Scientist: The binder covers a mostly helical surface of a TetR-like C-terminal domain-containing protein from Actinomycetes, where hydrophobic side chains lie among charged ones.

The target is MFTHIVDLPFATAEAPPALQEAFGELRETVRPLVRDDETEADLEALTEVFWGGLHGLVTLTRNGRFRPEHHDRRMALLLDRLSR

The starting minibinder is NEEEEIKKQAKKAKKLAKEAIEELEESGEEADEEVSETIYLALYYAVFLRAKRNGVDLDVVKEVLGDPEDVIPYVLDRLKKR

Predicted starting complex, target first:
Amino acid sequence: MFTHIVDLPFATAEAPPALQEAFGELRETVRPLVRDDETEADLEALTEVFWGGLHGLVTLTRNGRFRPEHHDRRMALLLDRLSR
Amino acid sequence: NEEEEIKKQAKKAKKLAKEAIEELEESGEEADEEVSETIYLALYYAVFLRAKRNGVDLDVVKEVLGDPEDVIPYVLDRLKKR
Repeated sequence: MFTHIVDLPFATAEAPPALQEAFGELRETVRPLVRDDETEADLEALTEVFWGGLHGLVTLTRNGRFRPEHHDRRMALLLDRLSR
Repeated sequence: NEEEEIKKQAKKAKKLAKEAIEELEESGEEADEEVSETIYLALYYAVFLRAKRNGVDLDVVKEVLGDPEDVIPYVLDRLKKR
């Protein structure tokens, strides 16, 4: 082996089942934020934006790219702005 | 009652986070701290937003899942101790 599991798309059958389920829980929480004229594809993409935002903040903070003292503020802003 | 439902969802999220991290470890790849933290935060904030929408005190969620800012290292340790 071979392919690192963190490199797989979450919504494919190749991703681990619990990871797929975790992504699905986030999708269902995101679902009420999708507008009436938006599609299932928009829901999937918005969920990916949420997940990618969380992962990016974690990674860039741990790698020293982002100021560590802003971490809590960045998380709060991400959630507030994306939950509108 | 909405508070009891949110507690139930929080307990389910905690178990799912553990299962997801364990599944990654069983695949022959240790879940690194960045991936494990992201899984936890995704599930935590899924429940957190649901509590907010339903008018449930957010301390209810924190009591079950902990405060992410204070407990992420402890959550990862607990999830890895089995």

Colleague: Binder helix 2 runs across that surface, from target R62 past W51 to T29, while helix 1 sits by target A18. All structures and outcomes here are computed, not measured.

Scientist: What do L16F and E23R do to the binder?

Colleague: Predicted affinity falls sharply. Binder L16 packs against target A18, E21 and A22, whereas phenylalanine keeps only E21 and reaches E25. Arginine forms a salt bridge with target E21 but gives up glutamate's hydrogen bond to the A18 backbone. Both may pull helix 1 away from A18.

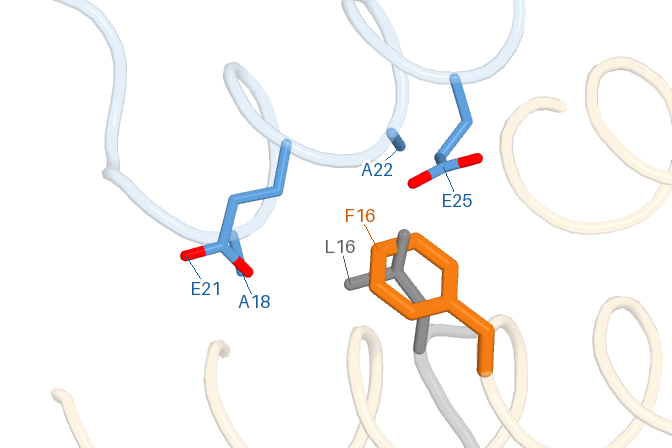
L16F beside target A18, E21, A22 and E25, with the old side chain gray, the new one orange and target residues blue. In every panel, a dashed line is a polar contact in that particular model; only those that persist from model to model count as bonds in the text.

Scientist: Back on the starting design, what about E23Q, Y74T and R78Y?

Colleague: The modelled interface improves, and this becomes the baseline. Glutamine keeps the hydrogen bond to the target A18 backbone without carrying a charge. On binder helix 4, two positions gain steady contacts: T74 with target M75, and Y78 with target A76. Any of the three could contribute.

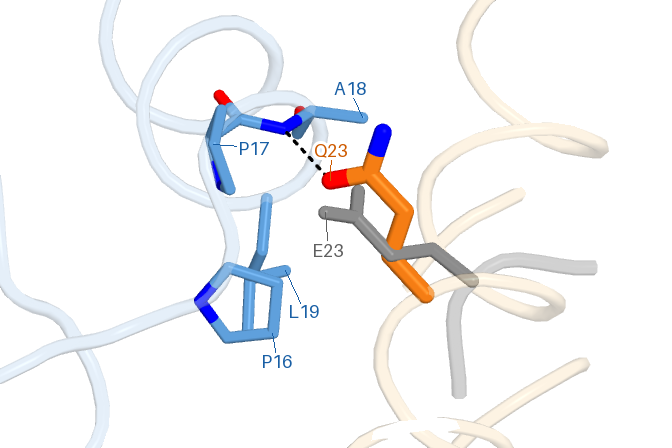
E23Q with target P16, P17, A18 and L19.

Scientist: And G28A with V35T?

Colleague: That is a far poorer predicted binder, with no reliable placement on the target. Binder G28 has no steady contact and V35 only grazes target H55, so contacts don't explain it. Possibly the loop needs glycine's backbone freedom.

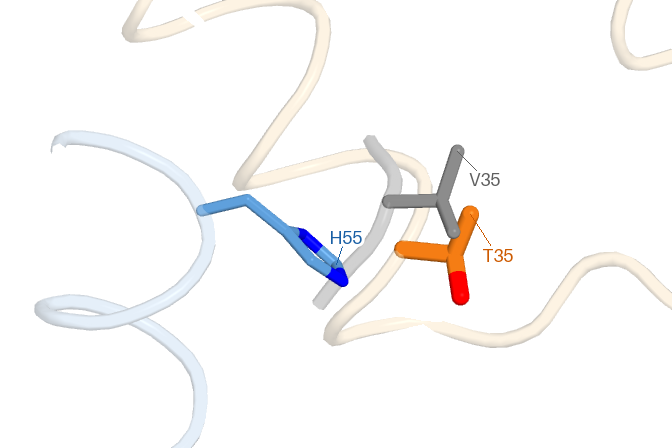
V35T near target H55, with the variant overlaid on the earlier design's pose.

Scientist: How do L49K and R82Q fare?

Colleague: They are predicted to strengthen binding, and both are carried forward. Lysine keeps leucine's packing on target T29 but drops S83, while binder residue 82 loses a marginal contact with target D80. Lysine's hydrocarbon stem and charged tip may suit this edge, though the contacts show no clear cause.

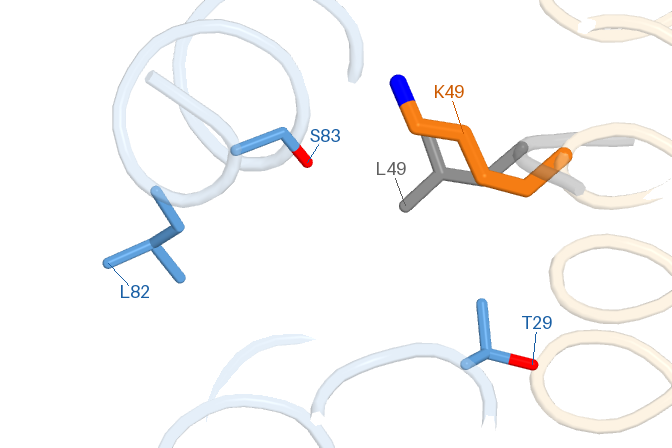
L49K with target T29, L82 and S83.

Scientist: Suppose we add A46N and K49R.

Colleague: The modelled interface deteriorates badly. Binder A46 rests against target T29, which the larger, polar asparagine hardly reaches. Arginine also leaves T29, hydrogen bonding to target S83 instead. Binder T38 loses its hydrogen bond to target H55, suggesting a disturbance along helix 2.

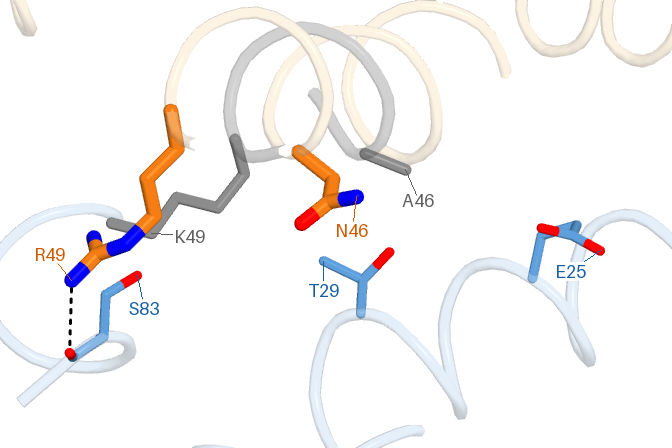
K49R and A46N with target E25, T29 and S83.

Scientist: What happens with E37D and L43A?

Colleague: Predicted affinity falls. Aspartate retains the salt bridge to target R62 but loses glutamate's packing on V58. Alanine loses leucine's contacts with target A22 and E25. Both shorter side chains probably leave surface uncovered.

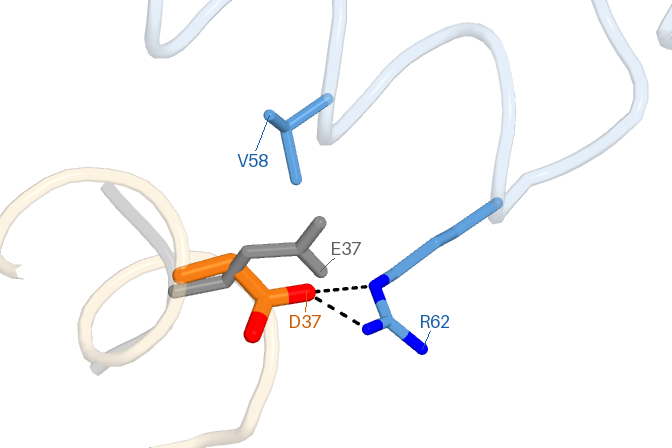
E37D with target V58 and R62.

Scientist: What about Q23L and E34Q?

Colleague: The pair is predicted to be deleterious. Binder Q34 adds hydrogen bonds to target T59 and N63, but leucine's side chain cannot hydrogen bond, and position 23 loses target A18. Binder A20 loses target A18 and L19 too, so the cost around helix 1 may outweigh the gains.

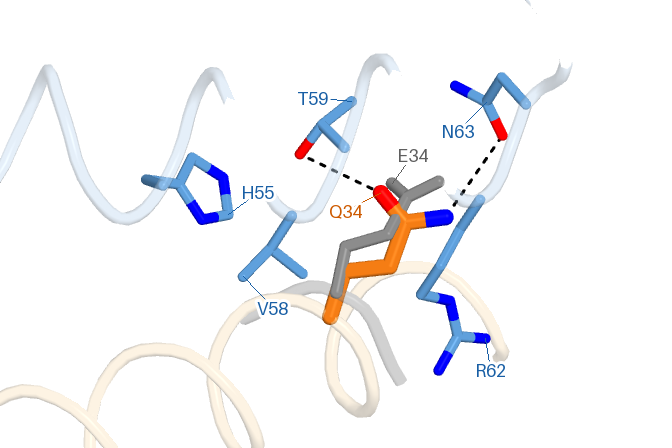
E34Q with target H55, V58, T59, R62 and N63.

Scientist: And E33K together with A42G?

Colleague: They are predicted to weaken binding. Lysine replaces a salt bridge to target R62 with a like charge beside it. Glycine removes the methyl group resting on target W51 and generally destabilizes helices, and binder I39 also loses W51. Either substitution could be responsible.

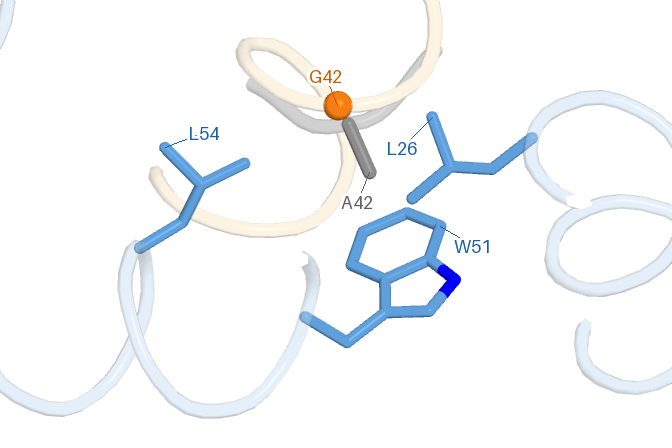
A42G with target L26, W51 and L54.

Scientist: Where do Q23A and L43F leave us?

Colleague: With a much poorer predicted binder. Alanine keeps target P16 but loses the packing and hydrogen bond at A18. Phenylalanine touches target A22 and E25 as leucine does, yet neighboring binder L16 loses target A18 and A22, perhaps displaced by the ring.

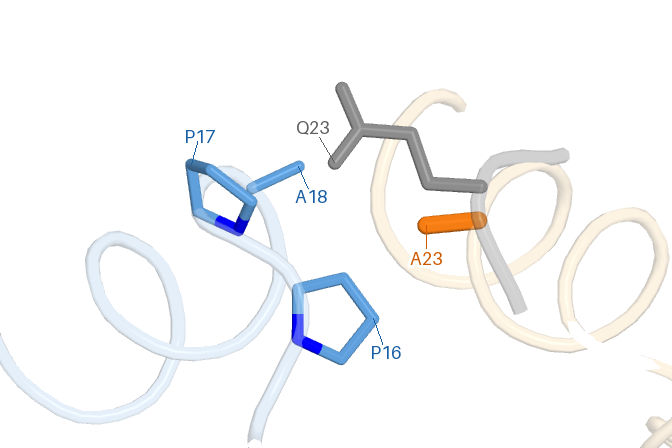
Q23A with target P16, P17 and A18.

Scientist: What do E33D and E34K do?

Colleague: They are predicted to be neutral, so the baseline stands. Aspartate preserves the salt bridge to target R62. Lysine packs on target T59 and R62 as glutamate does, and adds V58, suggesting that charge matters little at binder position 34.

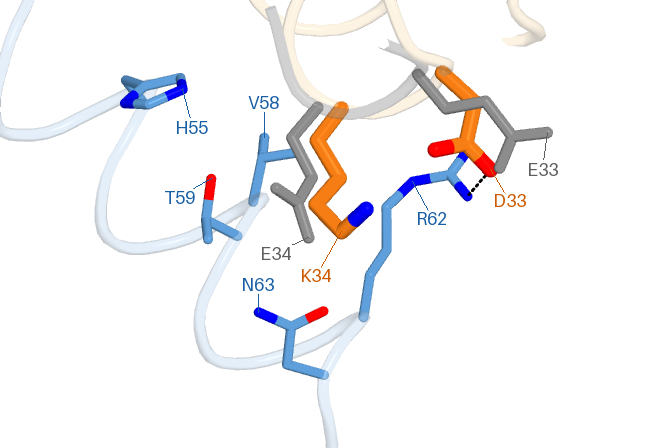
E34K and E33D with target H55, V58, T59, R62 and N63.

Scientist: And E34A paired with V35T?

Colleague: Predicted affinity rises, giving a new baseline. Alanine keeps target T59 and drops R62, while threonine, like valine, only brushes target H55. Binder Y78 gains contacts with target D72, and binder T38 loses its hydrogen bond to H55. The cause is unclear, but V35T is tolerated here, which casts suspicion on G28A in the earlier pairing.

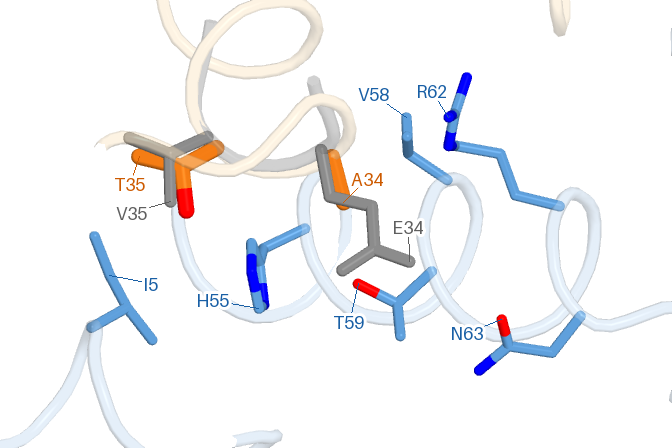
E34A and V35T with target I5, H55, V58, T59, R62 and N63.

Scientist: How about K18E and V75L?

Colleague: These are predicted to be beneficial and join the baseline. Binder position 18 has no steady contact either way, and leucine trades valine's packing on target M75 for a faint touch on L79. The effect may be indirect: binder E69 gains a salt bridge with target R62, and binder T74 a hydrogen bond with target D72.

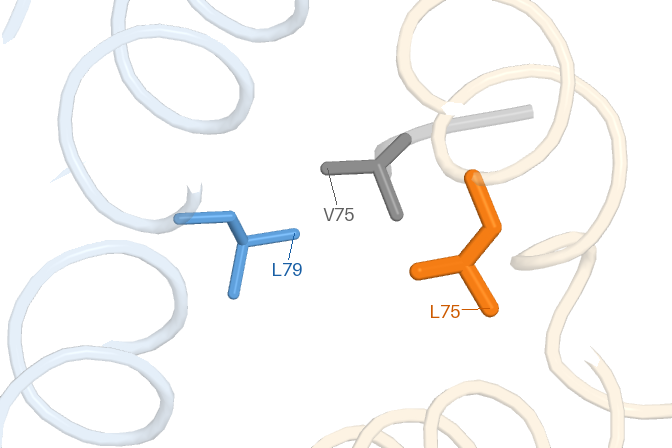
V75L near target L79, with the old binder overlaid on the new pose.

Scientist: What comes of A20I and T38S?

Colleague: Predicted affinity drops steeply. Serine hydrogen bonds to target H55 but, lacking threonine's methyl group, loses W51 and L54. Isoleucine adds target L19, while binder L24 and I39 both lose it, so the extra bulk may crowd out existing packing.

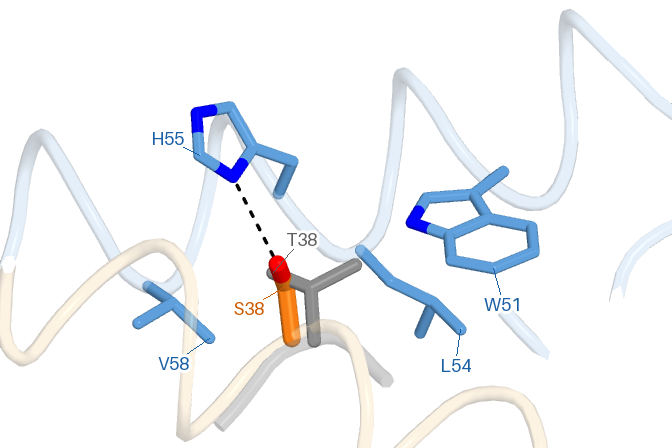
T38S with target W51, L54, H55 and V58.

Scientist: And E19Q with A46L?

Colleague: The modelled interface deteriorates greatly. Binder position 19 only skims target A18 in either form. Leucine adds target E25 and L26 to alanine's contact with T29, but binder A42 loses target W51, and binder Y45 loses target L26 and F50. A larger residue at 46 may prop helix 2 away.

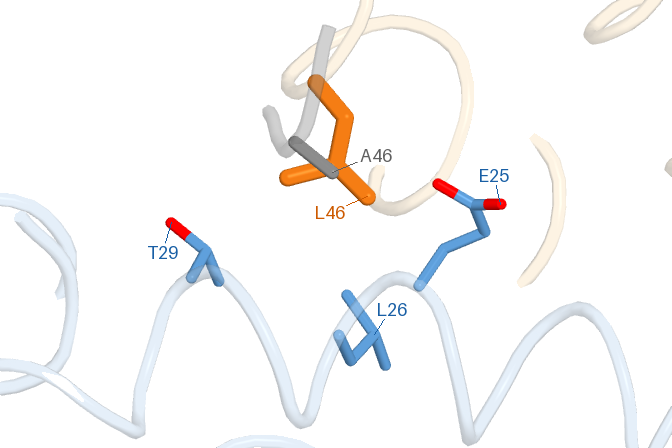
A46L with target E25, L26 and T29.

Scientist: What about A34D and R53D?

Colleague: Predicted affinity is essentially unchanged, and neither is kept. Binder D34 gains a hydrogen bond to target T59 and a salt bridge to R62. D53 loses arginine's hydrogen bond to the target T29 backbone and its packing on P32. Gain and loss may cancel.

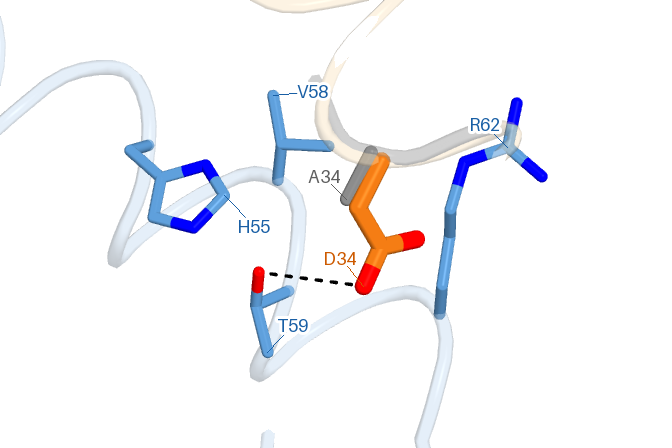
A34D with target H55, V58, T59 and R62.

Scientist: How do L16M and I39L compare with the baseline?

Colleague: They are predicted to weaken binding greatly. Methionine loses target A18 and reaches E25, as phenylalanine does at that position. Leucine keeps isoleucine's contacts with target L19 and W51, but binder L24 loses L19. Side-chain shape seems to matter here beyond hydrophobicity.

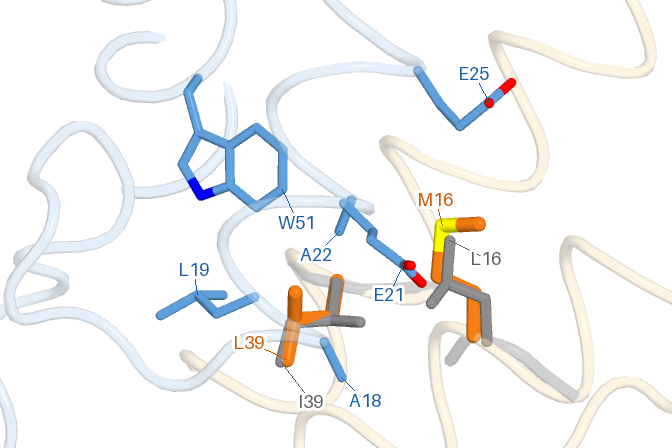
L16M and I39L with target A18, L19, E21, A22, E25 and W51.

Scientist: What follows from E19M and A34G?

Colleague: The design is predicted to bind about as well, so the baseline stays. Methionine, like glutamate, just grazes target A18. Glycine gives up packing on target T59, leaving faint contacts nearby. Neither binder position seems to bear much load.

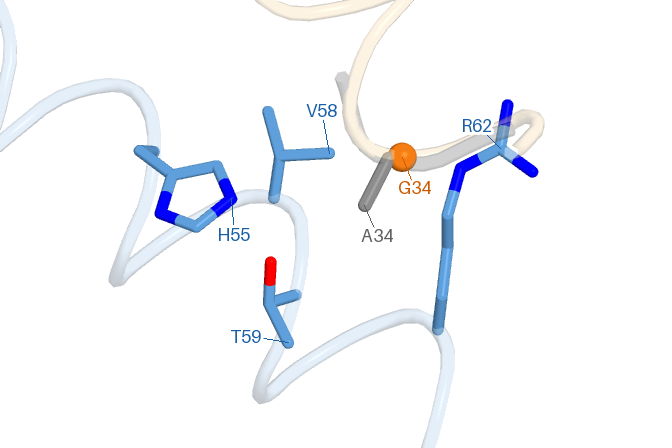
A34G with target H55, V58, T59 and R62.

Scientist: And L24F with T74Y?

Colleague: That is a poorer predicted binder. Leucine packs on target P16 and L19, whereas phenylalanine only brushes F10 and L19. Tyrosine reaches target H71 but loses M75 and threonine's hydrogen bond to D72. Both rings may be too large for these spots.

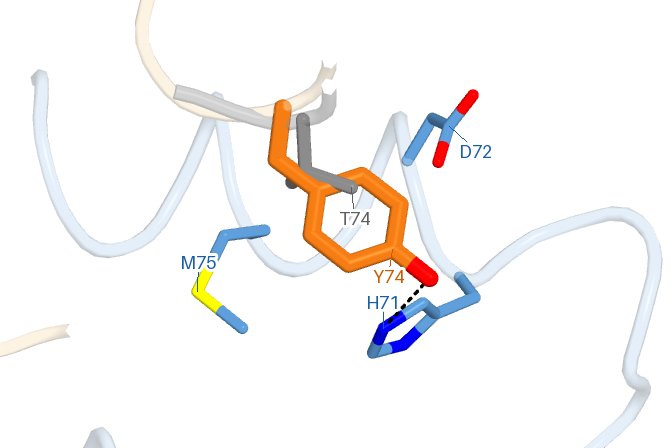
T74Y with target H71, D72 and M75.

Scientist: Which design is best overall?

Colleague: The one carrying K18E, E23Q, E34A, V35T, L49K, Y74T, V75L, R78Y and R82Q. It is a far better predicted binder than the start, with a confidently modelled interface.

Its sequence is NEEEEIKKQAKKAKKLAEEAIEQLEESGEEADEATSETIYLALYYAVFKRAKRNGVDLDVVKEVLGDPEDVIPTLLDYLKKQ

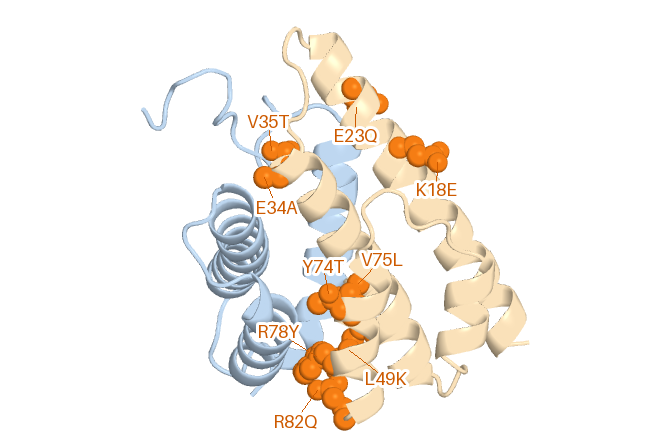
The final complex, with the target pale blue, the binder pale orange and side chains that differ from the start as orange spheres.

Scientist: So what does this target want from a binder?

Colleague: The substitutions come in groups, so individual preferences are inferences. On binder helix 2, the predictions favor T38, I39 and A42 against target W51, leucine at 43 against target A22, and Y45 against target L26 and F50. They favor alanine at 46 and lysine at 49 beside target T29, and acidic residues at 33 and 37 for target R62, with glutamate at 37 also covering V58.

On helix 1, they favor leucines at 16 and 24, alanine at 20, and glutamine at 23 to hydrogen bond with the target A18 backbone. On helix 4, T74 and Y78 cover the target from D72 to D80. Binder positions 19 and 34 look permissive.

The predictions argue against enlarging binder positions 20 and 46, trimming 38, 42 or 43, placing rings at 16, 24, 43 or 74, replacing G28, or putting a positive charge at 33. Above all, they disfavor new contacts that cost the packing around target A18, L19 and W51.